# Edits to a minibinder against a Desulfovibrionales cytoplasmic protein

The target is a cytoplasmic protein from Desulfovibrionales, possibly a single domain of it.

Target sequence: MSKTALFAFNGEPMCFMHVLLNAWDLHERGETVRVVVEGKATALLPELVNETHFMHALYAKVVDAGLLAGACRACSGKMGVLGAVRANNIPLLDEMQGHPAVGMYQDAGYRVLMM

Its site combines largely nonpolar helical residues, including P13, M14, M17, L21, M55, A57 and L58, with a loop from E51 to F54. A 70-residue minibinder meets this surface through helices 1 and 2.

Starting binder: MSEEAREEYRRFLAFEAPYLQRVFRNKGEAVGREALAAFVESFARAMGGLTEEDKDELFDEGMEYLRRNP

Backbone model:
């Protein structure tokens, strides 16, 4: 069974849109999928929990299916969204000096895509 | 507006339709229309380059979709 980790780094909504679309598509194909949110993409998280945001429903499906690994703790702090991330029970990832580690996913057999 | 953007709009509208339809049912027409407008606005902001006419067209398409799939 294929395993894919999608690292969402870019803060542009269109870039994150494709992360969600691909996460859901790979999941529907039967792959193990993890979405890791870091960089400026962490700033999108408070907007994505808003039910009127156009990506909300897809984001919620990704979360409900267990595909969201979490958000970078250091980046969430830098972007000023740490409180919102905690309030929405989004896991904080910090295994590599406060950041999620690509190497951890590679060691676990994931194909890693940086988006 | 490009055909690709309109196809993406329809995809995300289908994802959000159950929520939007609940707003219309539970909070009435005016609040439902405001929710759809917010949906269209966030989409337009993400795509970039959409005119007010484009957003009006997307809003009208959204209303039609929601009426057909209550």
């Amino acid at each position: 069974m294929s395993k894919t980790a999608l690292f969402a780094f870019n803060g542009e909504p269109m870039c994150f849109m494709h992360v969600l679309l691909n996460a859901w598509d790979l999941h529907e194909r039967g792959e193990t999928v993890r979405v890791v949110v870091e960089g400026k993409a962490t700033a999108l998280l408070p907007e994505l929990v808003n039910e009127t945001h156009f990506m909300h429903a897809l984001y919620a499906k990704v979360v409900d299916a267990g595909l969201l690994a979490g958000a970078c703790r250091a980046c969430s702090g830098k972007m000023g969204v740490l409180g919102a991330v905690r309030a929405n029970n989004i896991p904080l990832l910090d295994e590599m000096q406060g950041h999620p580690a690509v190497g951890m996913y590679q060691d676990a057999g994931y194909r890693v895509l940086m988006m | 507006m490009s055909e690709e953007a309109r196809e993406e709009y329809r995809r995300f509208l289908a994802f959000e339709a159950p929520y939007l339809q609940r707003v219309f049912r539970n909070k009435g027409e005016a609040v439902g229309r405001e929710a759809l407008a917010a949906f269209v606005e966030s989409f337009a902001r993400a795509m970039g380059g959409l005119t007010e006419e484009d957003k009006d067209e997307l809003f009208d398409e959204g209303m039609e979709y929601l009426r057909r799939n209550p």

Nothing here is measured: all structures and effects on binding are computed. Each design is built on the best one so far, called the baseline, and compared with it. Edits always refer to the binder.

## Contacts around target F54 and A57

The first design combines E16V and F43Y. In helix 1, E16 rests on target A57 and hydrogen-bonds to its backbone, while in helix 2, F43 lies against target F54. The predicted binding call is a large loss. The model cannot place this variant with confidence, and this design alone cannot show which edit is responsible.

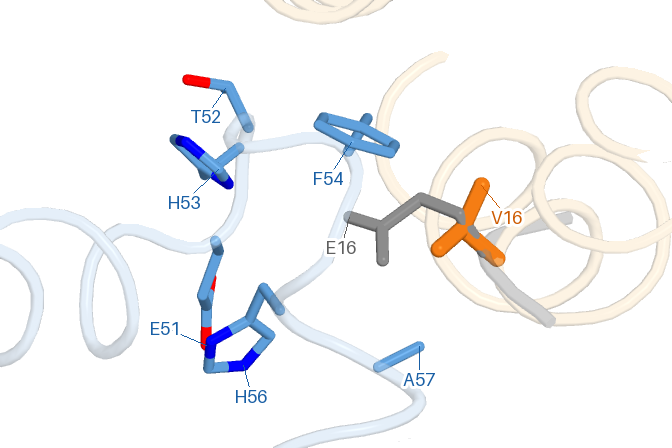
E16V overlaid on the baseline pose near target F54 and A57, with the old side chain gray, the new one orange and target residues blue, as in all close-ups. Here and below, any dashes link polar atoms that lie close in one sampled model; a bond that most other predictions lack is treated as absent in the text.

F39M replaces another helix 2 ring that touches target F54. Binding is expected to fall far below the baseline, and no reliable pose emerges. A flexible methionine probably supports F54 less well than a flat, rigid ring.

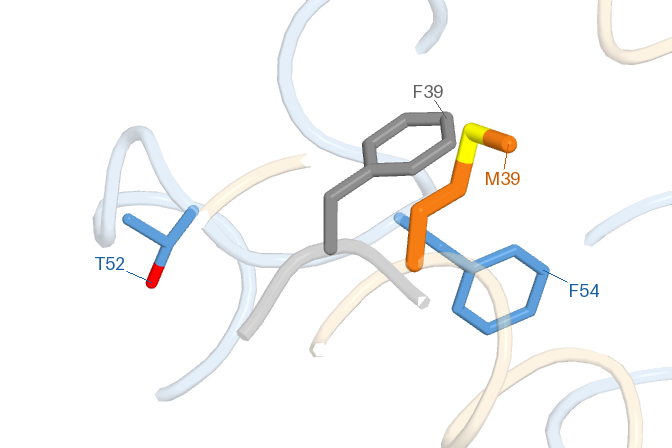
F39M beside target T52 and F54.

A46D changes an alanine that sits against target P13 and F54. The predicted effect on affinity is strongly detrimental, and the pose becomes uncertain. A larger, charged side chain likely fits poorly against these nonpolar rings.

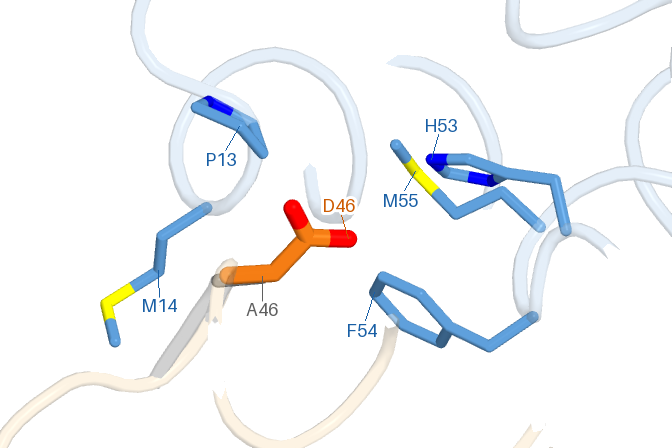
A46D overlaid on the baseline pose near target P13, M14 and F54.

S42N alters a serine that touches target H53 and hydrogen-bonds to the backbone of F54. With this edit, the modelled association deteriorates sharply, leaving no dependable pose. Asparagine can also form hydrogen bonds, but may be too long to reproduce this one.

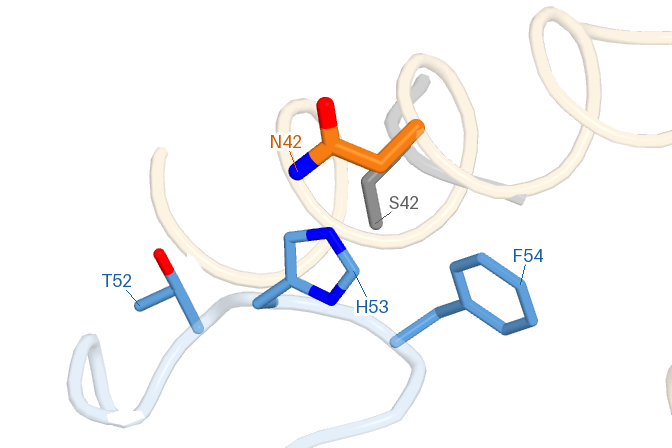
S42N beside target T52, H53 and F54.

The next design pairs Y19L, at a contact with target E51, with F43Y, again at the contact with target F54. The pair seems inconsequential for predicted binding and is not kept. Both new residues retain the old partners. Tyrosine thus appears tolerable at 43, which points to E16V as the likelier problem in the first design.

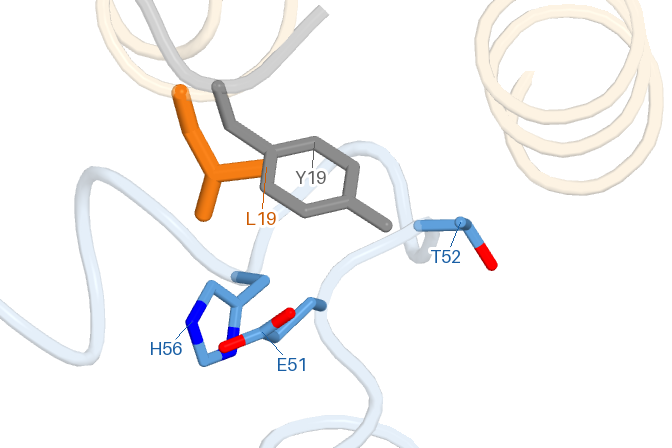
Y19L beside target E51, T52 and H56.

F12V and M47V shorten two nonpolar residues. Binder F12 spans target M17, L21, F54, M55 and L58, and binder M47 touches target M14 and M17. The predicted call is a large loss, with no convincing placement. Short, branched valines may underfill the interface and suit helices poorly, though their separate effects are unknown.

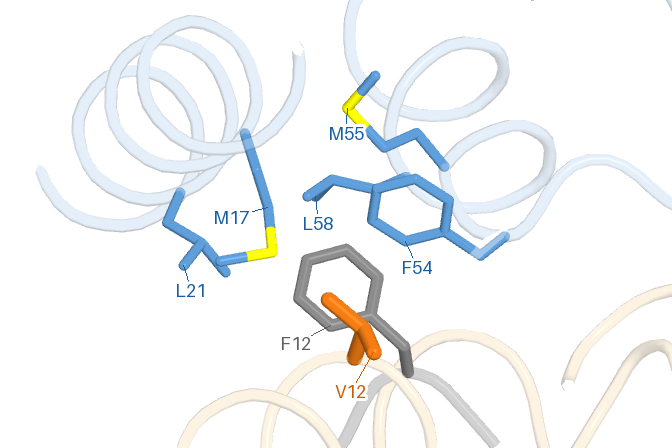
F12V among target M17, L21, F54, M55 and L58.

E16Y and F39Y put tyrosines at the contacts with target A57 and F54, respectively. Binding is expected to decrease steeply, and the model settles on no trustworthy pose. Bulk at 16, an added hydroxyl at 39, or both could be at fault.

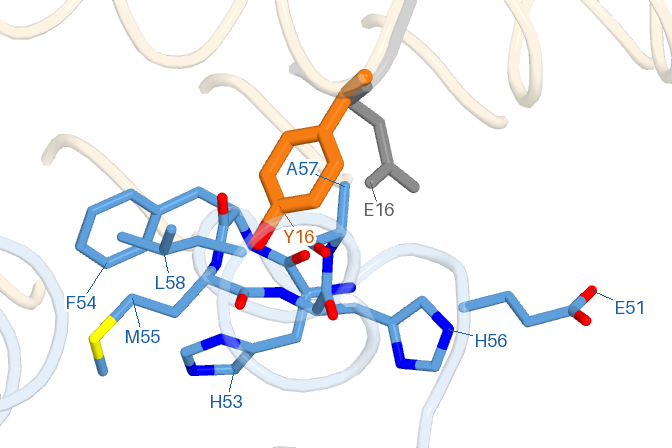
E16Y overlaid on the baseline pose near target F54, A57 and L58.

E16W and A46M enlarge the residue facing target A57 and the one facing target P13 and F54. The computed effect on affinity is severely detrimental, again without a credible pose. Crowding is plausible at either position.

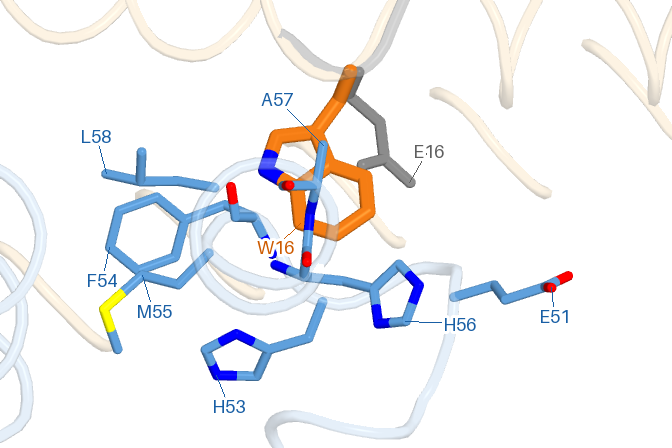
E16W overlaid on the baseline pose near target F54, A57 and L58.

## Contacts around target M17, L21 and T52

R11I changes a helix 1 arginine that only grazes target L21. With this edit, the modelled association improves greatly, and the design becomes the baseline. I11 also only grazes L21, but binder F15 gains a contact with target W24. Removing a charge beside this nonpolar patch may let the helix settle better, since the direct contact explains little.

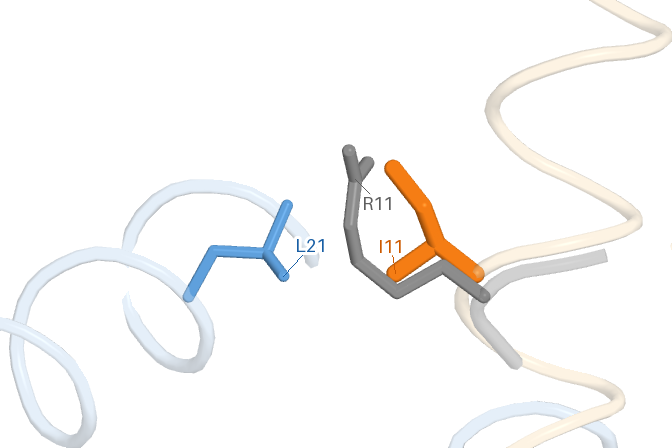
R11I beside target L21.

E8I is combined with A46M. Binder E8 lies on target M17, and binder A46 on target P13 and F54. The pair seems highly unfavorable to predicted binding. I8 keeps its contact, and M46 additionally reaches target M14 and M17, while binder M47 loses M17. The methionine may displace its neighbor, though E8I could also contribute. More contacts need not mean a better fit.

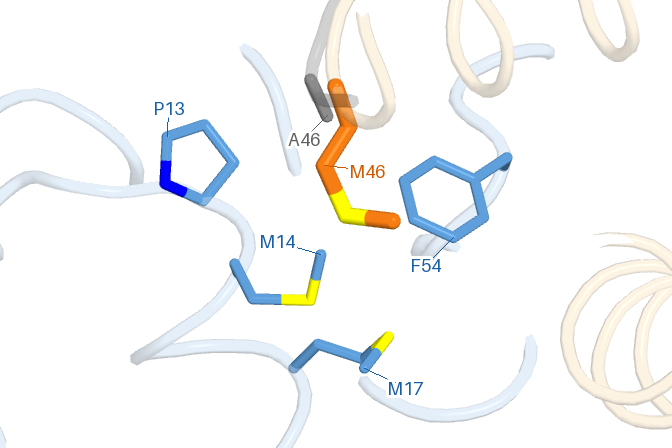
A46M beside target P13, M14, M17 and F54.

E8A and A38R shrink the residue on target M17 and lengthen the one on target T52. The predicted call is a gain, and both edits enter the baseline. A8 now just brushes M17, and R38 still rests on T52. Removing a charge near methionine may help, as may a longer side chain along the loop, but neither edit is tested alone.

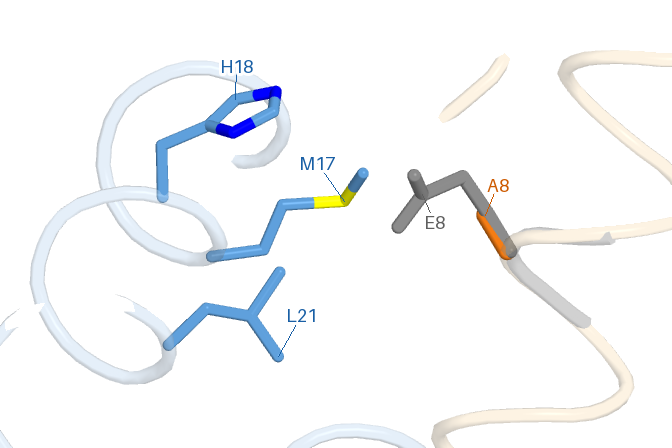
E8A near target M17, H18 and L21.

F12M and E16S alter the broad nonpolar contact centered on target M17, F54 and L58 and the hydrogen bond to target A57. Binding is expected to increase over the baseline, and both are carried forward. M12 keeps target M17, F54, M55 and L58 but gives up L21. S16 loses the hydrogen bond and only skims target F54 and A57, while binder A8 regains firm contact with M17. Slimmer side chains may let helix 1 sit closer. Whichever edit drives the gain, the hydrogen bond appears dispensable here.

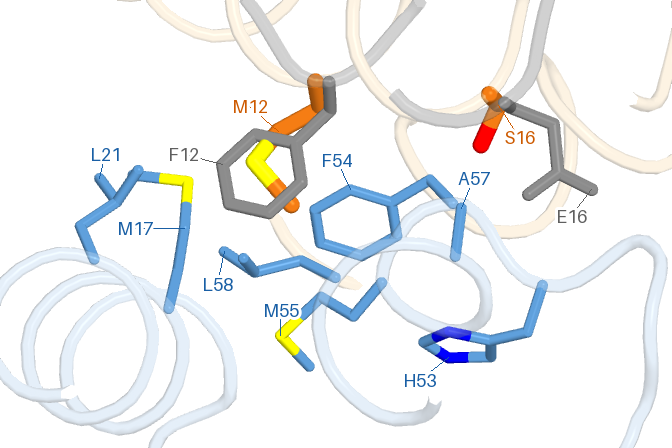
F12M and E16S near target M17, L21, F54, A57 and L58.

## Helix 2 and the start of helix 1

R45K changes a residue with no consistent target contact. Essentially no effect on affinity is expected, and the baseline stands. The lysine likewise stays clear of the target and preserves the charge.

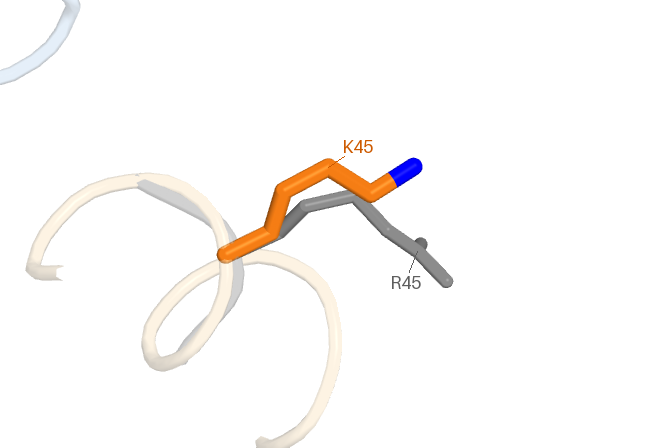
R45K, with no target residue close enough to be drawn.

F43R replaces one of the rings lying on target F54. With it, the modelled association deteriorates drastically, and no pose is well supported. Since tyrosine is tolerated here, the likely cause is the exchange of an aromatic ring for a charge at a nonpolar contact.

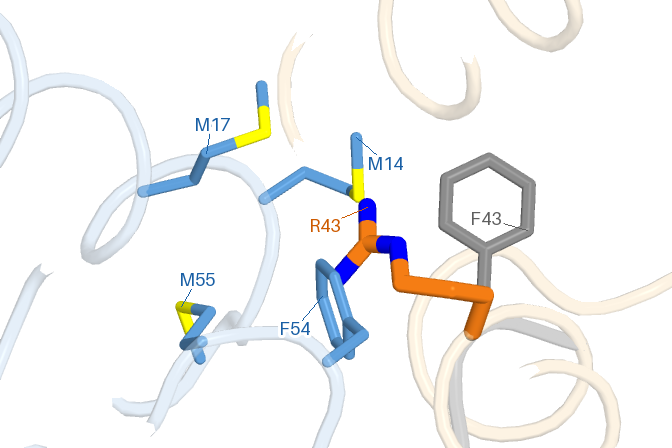
F43R overlaid on the baseline pose near target M14, M17, F54 and M55.

E4Y and E34R replace two glutamates, neither in steady contact with the target. The pair seems to matter little for predicted binding and is set aside. Y4 reaches target M14 and hydrogen-bonds to target H18, while R34 makes no lasting contact. These additions at the rim may be too exposed to count for much.

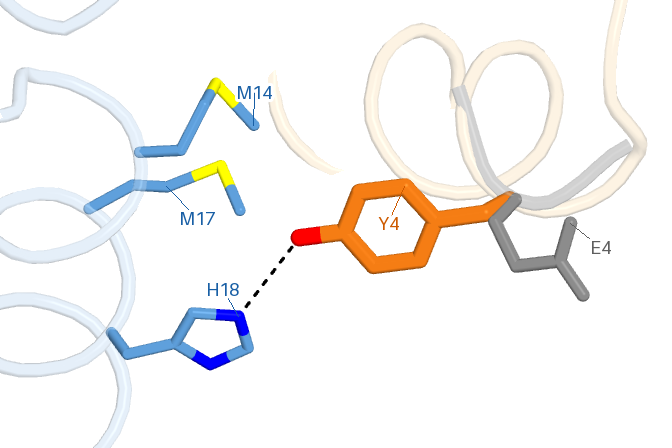
E4Y beside target M14, M17 and H18.

E4Y is next paired with Y9F, which also changes a residue without a stable target contact. The predicted call is no appreciable change, so the baseline remains. Y4 makes the same two contacts and F9 stays off the target, again suggesting that this extension adds little.

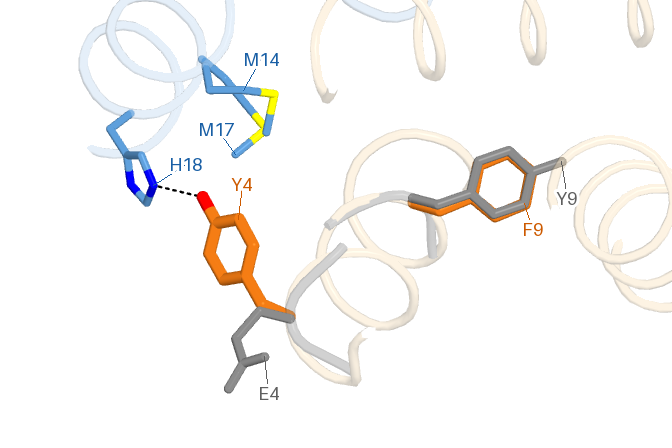
E4Y and Y9F, with target M14, M17 and H18.

A8G and R38Y change the residues resting on target M17 and T52. Binding is expected to decrease, and neither edit is kept. G8 loses M17. Y38 spreads over target N50, T52 and H53, but a backbone-to-backbone hydrogen bond between binder F39 and target T52 disappears. Glycine may loosen helix 1, and tyrosine may shift the loop contact, but the two effects cannot be separated.

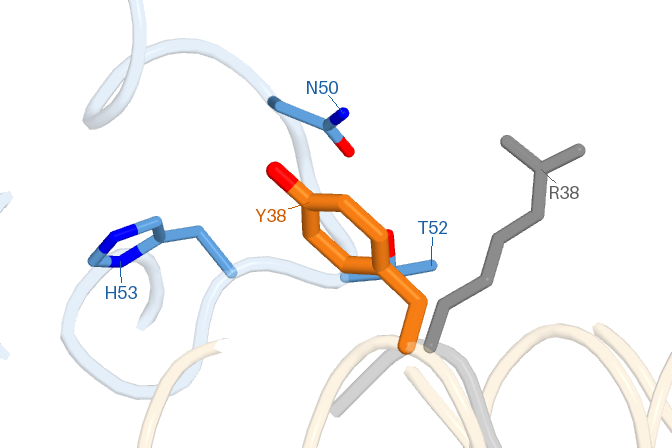
R38Y beside target N50, T52 and H53.

## The interface as a whole

The best design carries E8A, R11I, F12M, E16S and A38R. It is predicted to bind far better than the start, with a confidently modelled interface.

Final binder: MSEEAREAYRIMLAFSAPYLQRVFRNKGEAVGREALARFVESFARAMGGLTEEDKDELFDEGMEYLRRNP

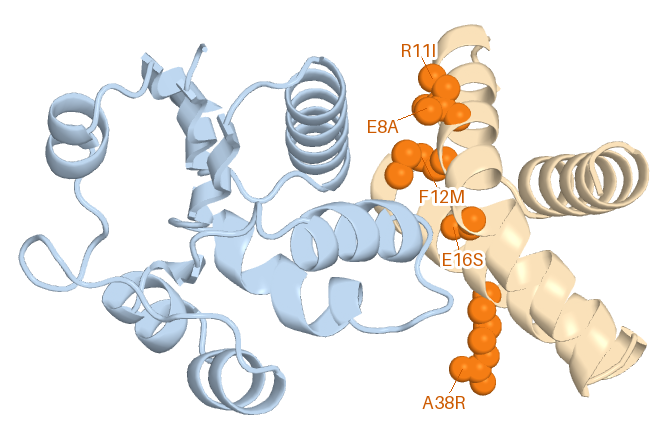
The final complex, with the target pale blue, the binder pale orange and side chains that differ from the start as orange spheres.

The predictions favor a nonpolar enclosure of target F54, with phenylalanine at binder position 39, an aromatic ring at 43 and a long nonpolar residue such as methionine at 12. Beside these, they favor small residues: serine at 42 to bond with the F54 backbone, and alanine at 46 against target P13.

On helix 1, they favor isoleucine over arginine at 11, with F15 covering target L21, W24, L58 and K61. Alanine at 8 and serine at 16 also do well, though only paired edits support them. Binder M47 covers target M14, while binder Y19 and R38 meet the loop at E51 and T52, and leucine appears acceptable at 19.

The predictions disfavor charge at 43 or 46, methionine at 39 and asparagine at 42. Less certainly, they disfavor bulky or branched nonpolar residues at 16, bulk at 46, valines at 12 and 47, and glycine at 8 together with tyrosine at 38. The edits tried at 4, 9, 34 and 45 bring no clear predicted benefit.